Heavy- and light-chain swaps in an antibody Fv against a Listeria phage protein

The target is a phage protein from Listeria, possibly one domain of it: MKFSVVEMLEIAIDARRLLADEIFRCEGALMSASHPAKIRRLKRKFEQSTKRHSEVQVSIEKLSKIEVELWGDEK
The starting antibody Fv, heavy chain then light, with residues counted sequentially along each chain: VH: QVQLQQPGADLVRPGVSVKLSCKASGYTFTDYDINWVKQRPGQGLEWIGMIDPEDDDIRLSQKFKDKATLTVDKSSSTAYMQLSSPTSEDSAVYYCARQSTRTLALEYWGQGTLVTVSA VL: DIVLTQSPASLTVSLGQRATISCRASKSLRRFKRDYLEWYQQKPGQPPKLLIYRASSLQSGIPARFSGSGSRTDFTLTINPVEADDVATYYCQQSAHIPYTFGGGTKLEIK

Modelled complex:
């Protein structure tokens, strides 16, 4: 199954939103958590989600350039 | 529909511990922290503490360390706050509030329980 | 504990005018690049109602005439234009540091 550039861009933007929500939840929980094991788990999840968010953001930038090149030639 | 149900009033004798309830409905109880807030008549708001129903992670204001005990009952989706050795200083409205996981704001509040400690 | 100092304690404005309420924190409320300050409206006999979260974000269902601004230690709630329904006490609250704390409140009246 093939996805268009527009469809891939929509998927990546949705993934970025979900990762941002997860990052916000981790940040909030870390501000009040007191159990050491809970804090360690949250730090790991925060680091993983932040890294994935950055990777998805790079993908969005690449896909957006491709979309402009395809549609920008049409005027 | 998110609701936090609290009894409207509770009349308490001095020195007799009282347990306030906050029954949650319309959401997954263990996904959100429950906060407790005190308001004396005609006065401002005072944060008591919070509990994570998932793992009983509790944070209390130092002022309430020996006064308030926070618990939850997952099976009934109910949060509790027990006031030990009540005095007239404990006469107040006590609110429970659900904290947003994304923003940390207290988005949903119970109607409050008016606790009156008789002389 | 973080002290939140609200000013003024009481404010009287005319309908249609602008009301401005200040909240100053004894310590920066900035964490993870965001300011964790909330504004609540409370009317007699009711629980507080969330207006603004993270200093400047408008809560869903709140009219756009409410706005929040400021950062770190100095924050402002603005009501413009003031309507009759806005008669209430307004509280700031910080969620940046345990224990959470509230400002002393500002009572808004219409003349």
């Amino acid at each position: 199954m093939k996805f268009s550039v527009v469809e891939m861009l929509e998927i990546a933007i949705d993934a970025r939103r979900l990762l941002a929500d997860e990052i916000f939840r981790c940040e909030g929980a870390l501000m009040s958590a007191s159990h050491p094991a809970k804090i360690r788990r949250l730090k790991r999840k925060f680091e993983q989600s932040t890294k994935r968010h950055s990777e998805v953001q790079v993908s969005i930038e690449k896909l957006s350039k491709i979309e402009v090149e395809l549609w920008g030639d049409e005027k | 529909q998110v609701q936090l149900q609290q009894p409207g009033a509770d009349l308490v004798r001095p020195g007799v511990s009282v347990k306030l309830s906050c029954k949650a409905s319309g959401y997954t109880f263990t996904d959100y922290d429950i906060n407790w807030v005190k308001q004396r008549p005609g006065q401002g708001l005072e944060w008591i503490g919070m509990i994570d129903p998932e793992d009983d992670d509790i944070r209390l204001s130092q002022k309430f360390k020996d006064k308030a005990t926070l618990t939850v009952d997952k099976s009934s989706s109910t949060a509790y706050m027990q006031l030990s050795s009540p005095t007239s200083e404990d006469s107040a409205v006590y609110y429970c509030a659900r904290q947003s996981t994304r923003t940390l704001a207290l988005e949903y509040w119970g109607q409050g329980t008016l606790v009156t400690v008789s002389a | 504990d973080i002290v939140l100092t609200q000013s003024p304690a009481s404010l009287t404005v005319s309908l249609g005018q602008r009301a401005t309420i200040s909240c100053r924190a004894s310590k920066s409320l900035r964490r993870f690049k965001r300011d964790y300050l909330e504004w609540y409206q409370q009317k007699p006999g009711q629980p507080p109602k969330l207006l603004i979260y993270r200093a400047s974000s408008l809560q869903s269902g709140i009219p756009a005439r409410f706005s929040g601004s400021g950062s770190r230690t100095d924050f402002t709630l603005t009501i413009n234009p003031v309507e009759a329904d806005d008669v209430a006490t307004y509280y700031c609250q910080q969620s940046a540091h345990i224990p959470y704390t509230f400002g002393g409140g500002t009572k808004l009246e219409i003349k």
The structures here are computed models, and whether each change helped or hurt binding was likewise predicted by computation, never checked by measurement.

1. The first candidate carried one light-chain swap, Y100L, in CDR-L3. This swap within the binding region was predicted to disfavor binding to the target, so the starting design remained the current lead. Neither Tyr100 nor its Leu replacement held a steady target contact. The visible loss was elsewhere: heavy Met50 no longer packed against target Ser32. Losing an aromatic, partly polar side chain may have disturbed the binding loops indirectly, but the contacts don't show how.

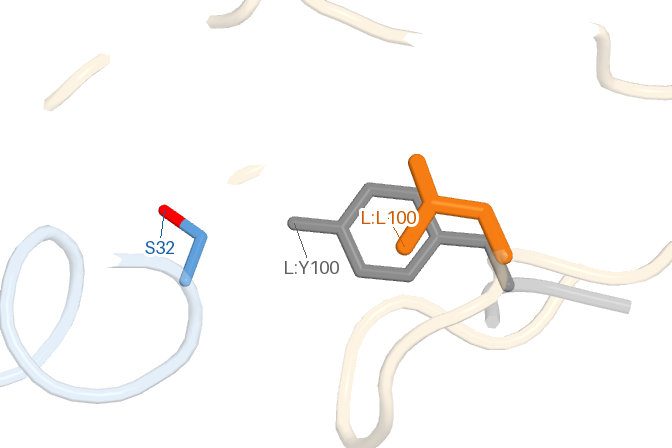
Light Y100L, with the old side chain in gray, the new one in orange and target residue Ser32 in blue. Here and below, any dashes link polar atoms that lie close in one sampled model; the description keeps to bonds found in a majority of the models.

2. This candidate combined heavy D56S (CDR-H2) with light F32Y (CDR-L1) and light R54D (CDR-L2). Modelled in complex with the target, it was seemingly a much weaker binder, and the current lead stayed. In the lead, light Phe32 packed against target Glu27, Met31 and Phe46, while heavy Asp56 and light Arg54 only grazed His35 and Phe24. The variant could not be placed on the target with confidence, so its new contacts can't be read. Tyrosine's added hydroxyl may suit the largely apolar spot under Phe32 less well, though the three swaps can't be separated.

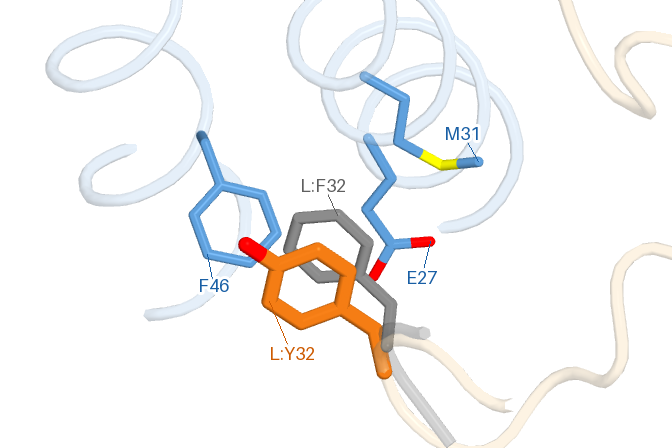
Light F32Y laid onto the earlier design's pose, with target residues Glu27, Met31 and Phe46.

3. Here the swaps were heavy D57E (CDR-H2), heavy T103S (CDR-H3) and light F32L (CDR-L1). The variant was predicted to engage the target far less strongly than the current lead, which was kept. Heavy Asp57 had been a hub: it hydrogen-bonded to Ser34 and its backbone, packed on His35 and formed a salt bridge with Lys38. Thr103 had no steady contact. The model lost confidence in how the variant docks. Glutamate keeps the negative charge, but leucine gives up the aromatic ring at light 32, which may have mattered; the blame remains shared.

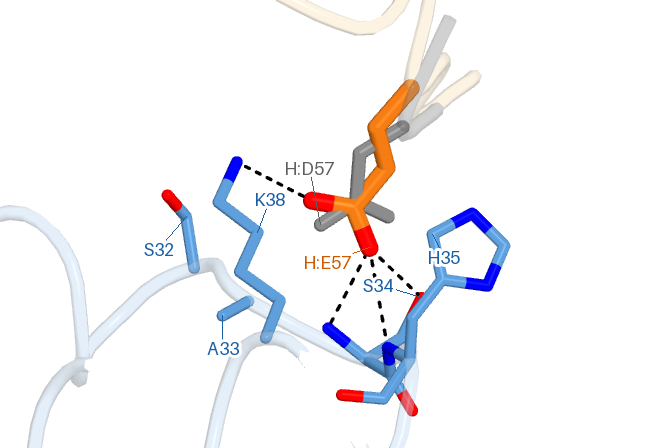
Heavy D57E, with target residues Ser32, Ala33, Ser34, His35 and Lys38.

4. What was modelled in this case was heavy D33E (CDR-H1) with light R31H (CDR-L1) and light R54L (CDR-L2). Together they appeared to impair binding, by prediction, and the current lead was unchanged. The swapped positions themselves altered little: His31 still packed on target Met31, Leu54 still brushed Phe24, and Glu33 lightly touched Ser32 and Lys38. Losses appeared elsewhere, as heavy Arg102 stopped packing on Asp21 and light Ile98 on Ser32. The contacts don't reveal which swap caused them.

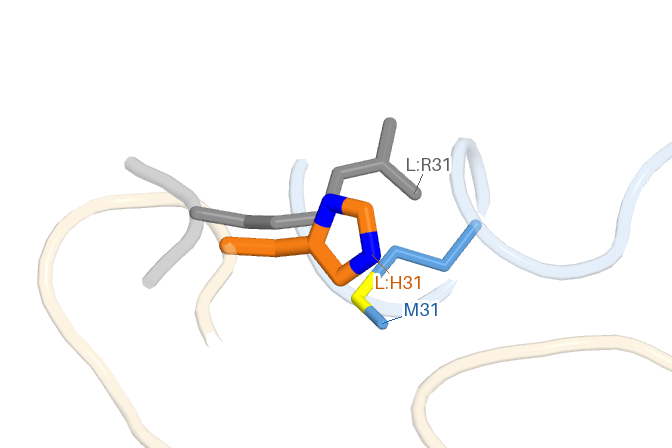
Light R31H, with target residue Met31.

5. The next candidate held a single heavy-chain swap, T101P, in CDR-H3. Heavy T101P and binding to the target: predicted direction, essentially none. With no gain, the current lead was retained. Thr101 had packed on target Arg25; Pro101 made only light contact with Phe24, Arg25 and Gly28. Both side chains are small, and a loose brush across several residues may have made up for the closer contact with one.

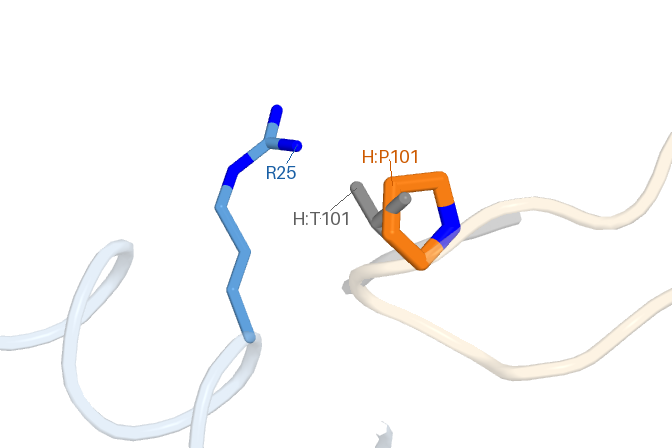
Heavy T101P, with target residue Arg25.

6. Three swaps were joined here: heavy R59G (CDR-H2), heavy L104Y (CDR-H3) and light F32L (CDR-L1). The short version: likely much worse binding, and no change of lead. In the current lead, the Arg59 side chain hydrogen-bonded to the backbone of target Ser32, Leu104 packed on Gly28 and Met31, and light Phe32 covered Glu27, Met31 and Phe46. No trustworthy placement emerged for the variant. Glycine has no side chain with which to make Arg59's bond, a plausible part of the loss, but the other two swaps also touched working contacts.

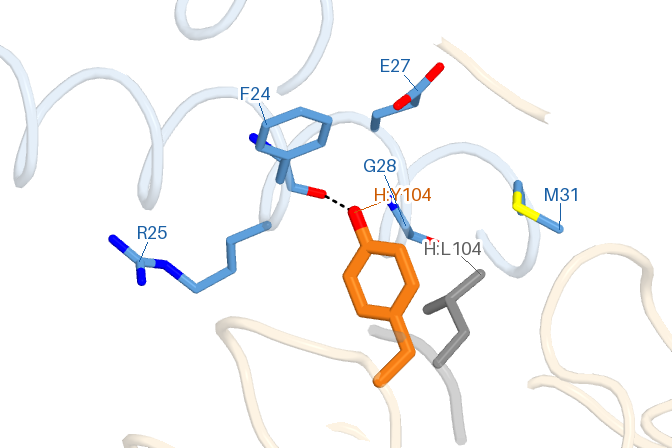
Heavy L104Y, with target residues Phe24, Arg25, Glu27, Gly28 and Met31.

7. This candidate paired heavy D57E (CDR-H2) with light F32L (CDR-L1) and light Y100R (CDR-L3). Within the binding region, the set was predicted to disfavor binding strongly, leaving the current lead in place. Asp57's bonds to Ser34 and Lys38 and Phe32's packing were again at stake, while Tyr100 had no steady contact to lose. The docking was again uncertain. Replacing an aromatic ring with leucine at light 32 is one possible cause, but nothing here isolates it.

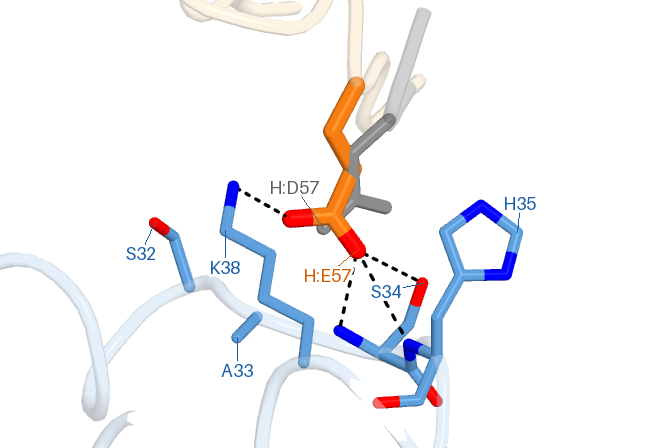
Heavy D57E, with target residues Ser32, Ala33, Ser34, His35 and Lys38.

8. The swaps were heavy D52A and heavy D57S, both in CDR-H2, plus light F32V in CDR-L1. Modelled with the target, this variant was seemingly a far weaker binder, and it was not carried forward. Asp52 and Asp57 had each formed a salt bridge with target Lys38; alanine and serine carry no charge to do so. That loss probably contributed, alongside the smaller, non-aromatic valine at light 32. The model offered no reliable pose from which to sort the effects.

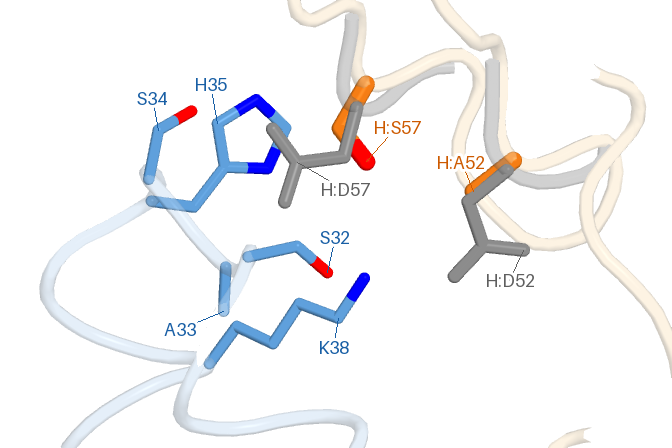
Heavy D57S and D52A laid onto the earlier design's pose, with target residues Ser32, Ala33, Ser34, His35 and Lys38.

9. A single heavy-chain swap, L104F in CDR-H3, defined this candidate. It was predicted to engage the target far less strongly than the current lead, which stood. Leu104 had packed on target Gly28 and Met31. With phenylalanine there, the predicted complex lost its definition. Since the side chain remained apolar, size is the likelier problem: a bulky ring may not fit where leucine did.

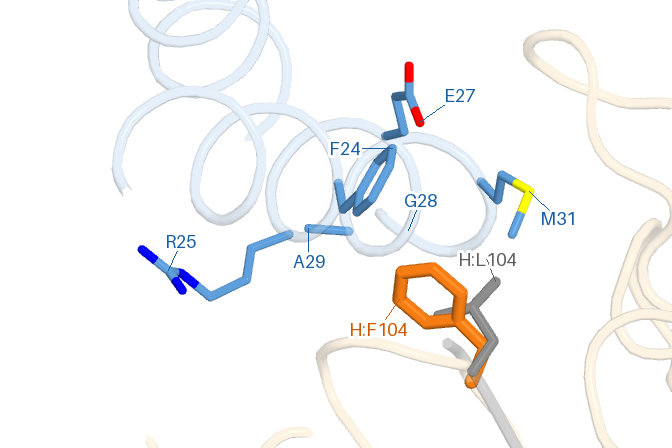
Heavy L104F, with target residues Phe24, Arg25, Glu27, Gly28, Ala29 and Met31.

10. What was modelled next was heavy D55S and heavy D57P, both in CDR-H2, with light R34N in CDR-L1. The combination appeared, by prediction, to impair binding severely, and the current lead was kept. Asp55 and Asp57 had both paired with target Lys38, and light Arg34 had packed on Phe24 and formed a salt bridge with Glu27. All three replacements are uncharged, so the loss of charge pairing is a reasonable suspect. Without a dependable pose, the shares can't be divided.

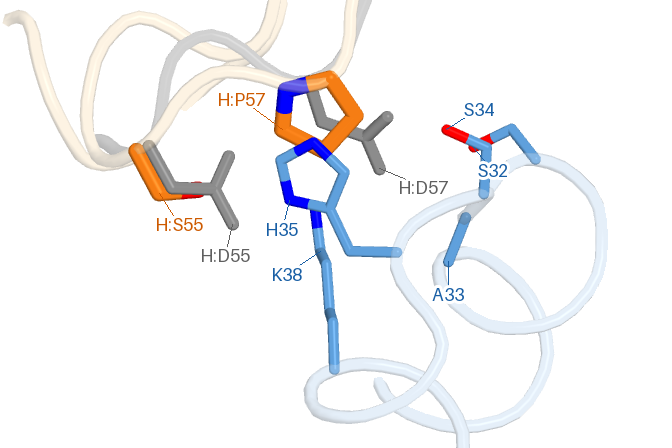
Heavy D57P and D55S laid onto the earlier design's pose, with target residues Ser32, Ala33, Ser34, His35 and Lys38.

11. This candidate changed only the heavy chain: D57I and R59N in CDR-H2, and T101V in CDR-H3. The set and binding to the target: predicted direction, sharply downward. The current lead did not move. Asp57 had served Ser34, His35 and Lys38, Arg59 had bonded to the backbone of Ser32, and Thr101 had packed on Arg25. Isoleucine can neither hydrogen-bond through its side chain nor pair with a lysine, which may explain part of the drop. The variant's own contacts were too uncertain to interpret.

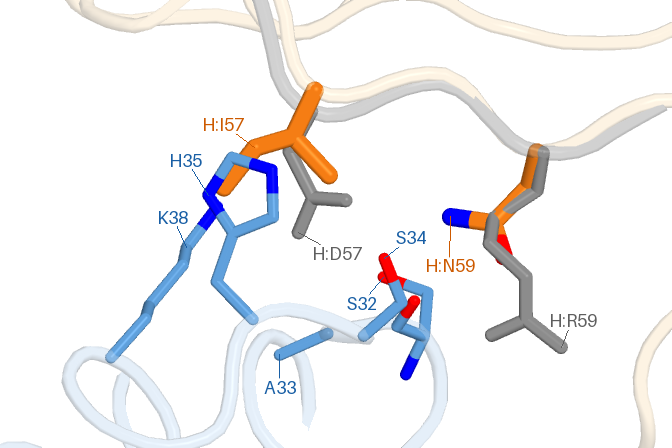
Heavy D57I and R59N laid onto the earlier design's pose, with target residues Ser32, Ala33, Ser34, His35 and Lys38.

12. Heavy D52H and heavy D55R, in CDR-H2, were joined by light R31Y in CDR-L1. The short version: likely far worse binding, with the current lead retained. Asp52 and Asp55 had both formed salt bridges with target Lys38, while light Arg31 packed on Met31. Arginine at heavy 55 sets a positive charge near a positive lysine, and repulsion is a plausible contributor. The complex was not confidently modelled, and the swaps came together.

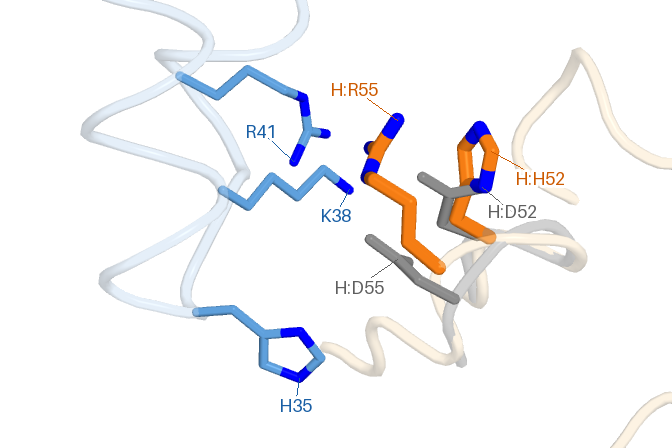
Heavy D55R and D52H laid onto the earlier design's pose, with target residues His35, Lys38 and Arg41.

13. One heavy-chain swap was made, D57T in CDR-H2. Within the binding region, it was predicted to disfavor binding strongly, so the current lead remained. This candidate tests position 57 alone. Asp57 had combined hydrogen bonds to Ser34, packing on His35 and a salt bridge with Lys38. Threonine can still hydrogen-bond but has no charge, suggesting that the negative charge matters here. The model could not settle on a binding pose.

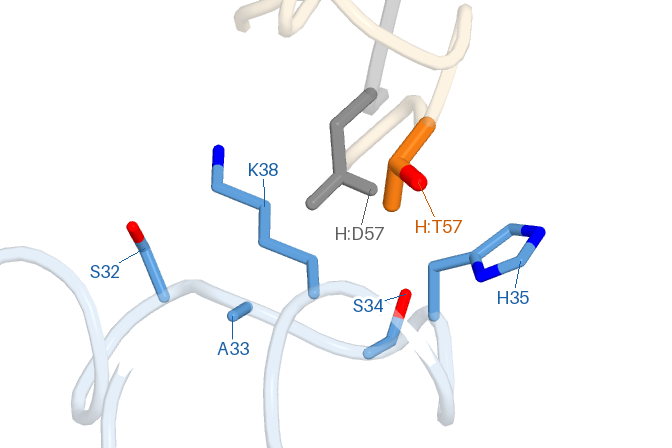
Heavy D57T, with target residues Ser32, Ala33, Ser34, His35 and Lys38.

14. The swaps were heavy D57E (CDR-H2), light I98M and light Y100L (both CDR-L3). In complex with the target, the variant was seemingly a weaker binder, and the current lead stayed. Yet Glu57 was seen clearly: it kept the Lys38 salt bridge and the bonds to Ser34, packed on Ala33 and His35, and its side chain also bonded to the backbone of His35. Met98 still packed on Ser32. Heavy Met50 lost its Ser32 packing, as it had with Y100L alone, so that swap may account for some of the decline.

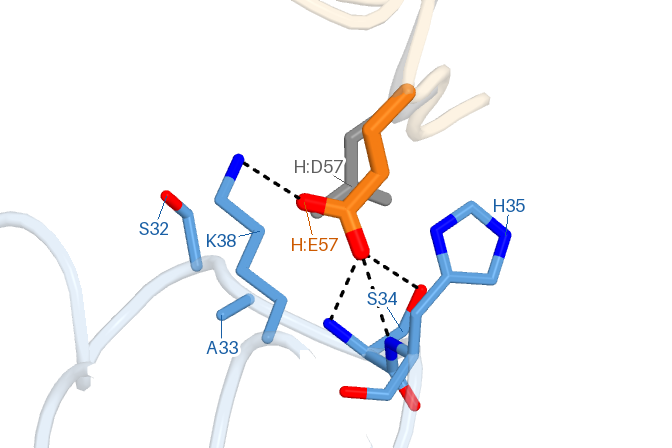
Heavy D57E, with target residues Ser32, Ala33, Ser34, His35 and Lys38.

15. This candidate carried one heavy-chain swap, D55W, in CDR-H2. It was predicted to engage the target more strongly than the current lead did, and it became the new lead. Asp55 had packed on and paired with target Lys38. Trp55 gave up that salt bridge but spread over His35, Ala37, Lys38 and Arg41. Heavy Asp57 also gained packing on Ser34 and Lys38 and a bond to the backbone of His35, while Arg102 lost its packing on Asp21. The broad aromatic surface probably outweighed the lost charge, with Asp52 and Asp57 still pairing with Lys38.

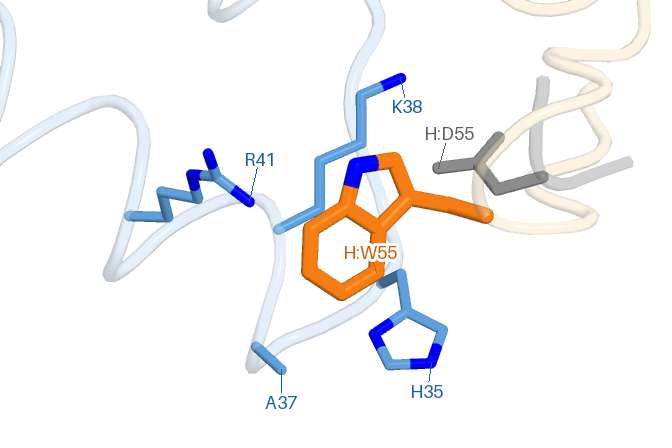
Heavy D55W, with target residues His35, Ala37, Lys38 and Arg41.

16. Building on Trp55, the next candidate added heavy S100D (CDR-H3), light Y36F (CDR-L1) and light R54G (CDR-L2). Together they appeared to enhance binding, by prediction, and this variant became the current lead. Phe36 kept Tyr36's packing on target Met31; losing the hydroxyl may suit that apolar neighbor. Position 100 had no steady contact before or after, and Gly54 gave up only a light touch on Phe24. Elsewhere, heavy Arg102 packed on Asp21 again, and the light Arg34 side chain bonded to the backbone of Phe24. No single swap can claim the gain.

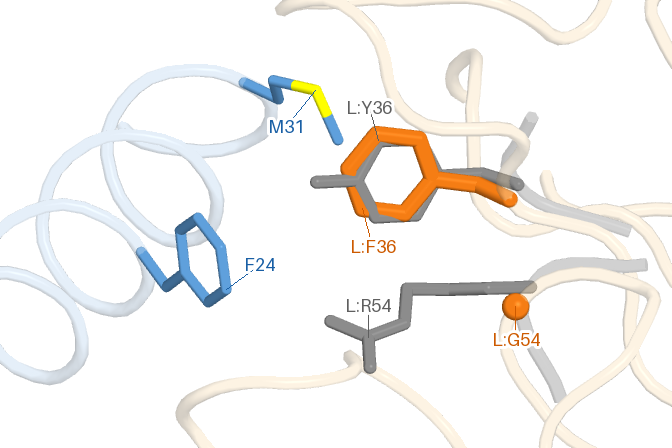
Light Y36F and R54G, with target residues Phe24 and Met31.

17. Made from that lead, this candidate had heavy W55D (CDR-H2) with light R31M and light R34M (both CDR-L1). The swaps and binding to the target: predicted direction, steeply downward. The current lead was kept. Trp55 had covered His35, Ala37, Lys38 and Arg41; light Arg31 had packed on Met31; light Arg34 had held Phe24 and paired with Glu27. Methionine cannot replace Arg34's charge, and aspartate lacks tryptophan's broad surface, so both losses may have counted. The pose was too uncertain to tell them apart.

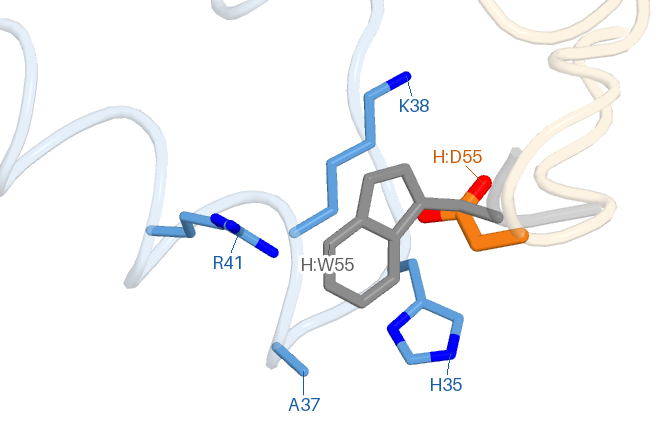
Heavy W55D laid onto the earlier design's pose, with target residues His35, Ala37, Lys38 and Arg41.

The best design overall was the sixteenth candidate, which differs from the start by heavy D55W and S100D and light Y36F and R54G. It was predicted to bind far more strongly than the start, with moderate confidence in its modelled interface.

The final antibody Fv, heavy chain then light: VH: QVQLQQPGADLVRPGVSVKLSCKASGYTFTDYDINWVKQRPGQGLEWIGMIDPEWDDIRLSQKFKDKATLTVDKSSSTAYMQLSSPTSEDSAVYYCARQDTRTLALEYWGQGTLVTVSA VL: DIVLTQSPASLTVSLGQRATISCRASKSLRRFKRDFLEWYQQKPGQPPKLLIYGASSLQSGIPARFSGSGSRTDFTLTINPVEADDVATYYCQQSAHIPYTFGGGTKLEIK

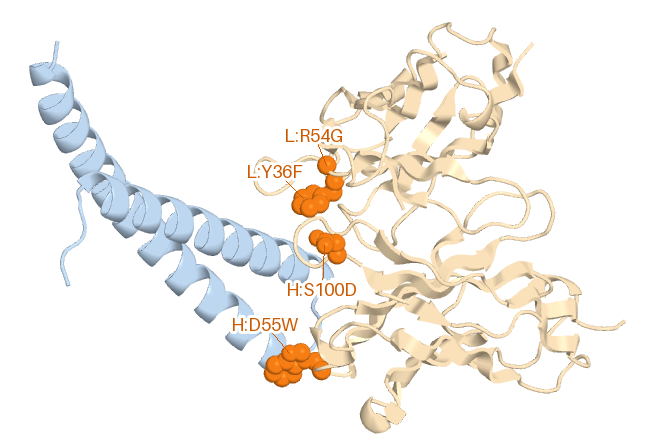
The whole final complex, with the target in pale blue, the binder in pale orange and the side chains that differ from the start as orange spheres.

What this target wants from a binder, as far as the predictions show, is acidic and aromatic groups around Lys38, and a close apolar fit around Met31. At heavy 57, they favor a negative charge: threonine alone was heavily penalized, while glutamate kept the key contacts in one combination but never appeared in a winning one. Aspartate remains the safest choice. Heavy Asp52 also pairs with Lys38, though it was never tested alone. At heavy 55, the predictions favor a broad aromatic, tryptophan, over aspartate; arginine and serine appeared only in losing combinations.

Heavy 104 favors leucine against Gly28 and Met31. Phenylalanine failed there by itself, and tyrosine failed in company, so bulky rings are best avoided. Light Phe32 is worth keeping, since tyrosine, leucine and valine all sat in strongly penalized sets, though none was isolated. Phenylalanine at light 36 is compatible with Met31.

Arginines suit the acidic patches: heavy Arg102 meets Asp21, and light Arg34 meets Glu27. Arg102 was never changed, and uncharged replacements at light 34 lost only alongside other swaps. Heavy Arg59, which reaches the backbone of Ser32, carries the same doubt. Heavy 101 looks tolerant, since proline changed little. Light Tyr100 deserves caution despite having no steady contact, because leucine there was predicted to weaken binding on its own.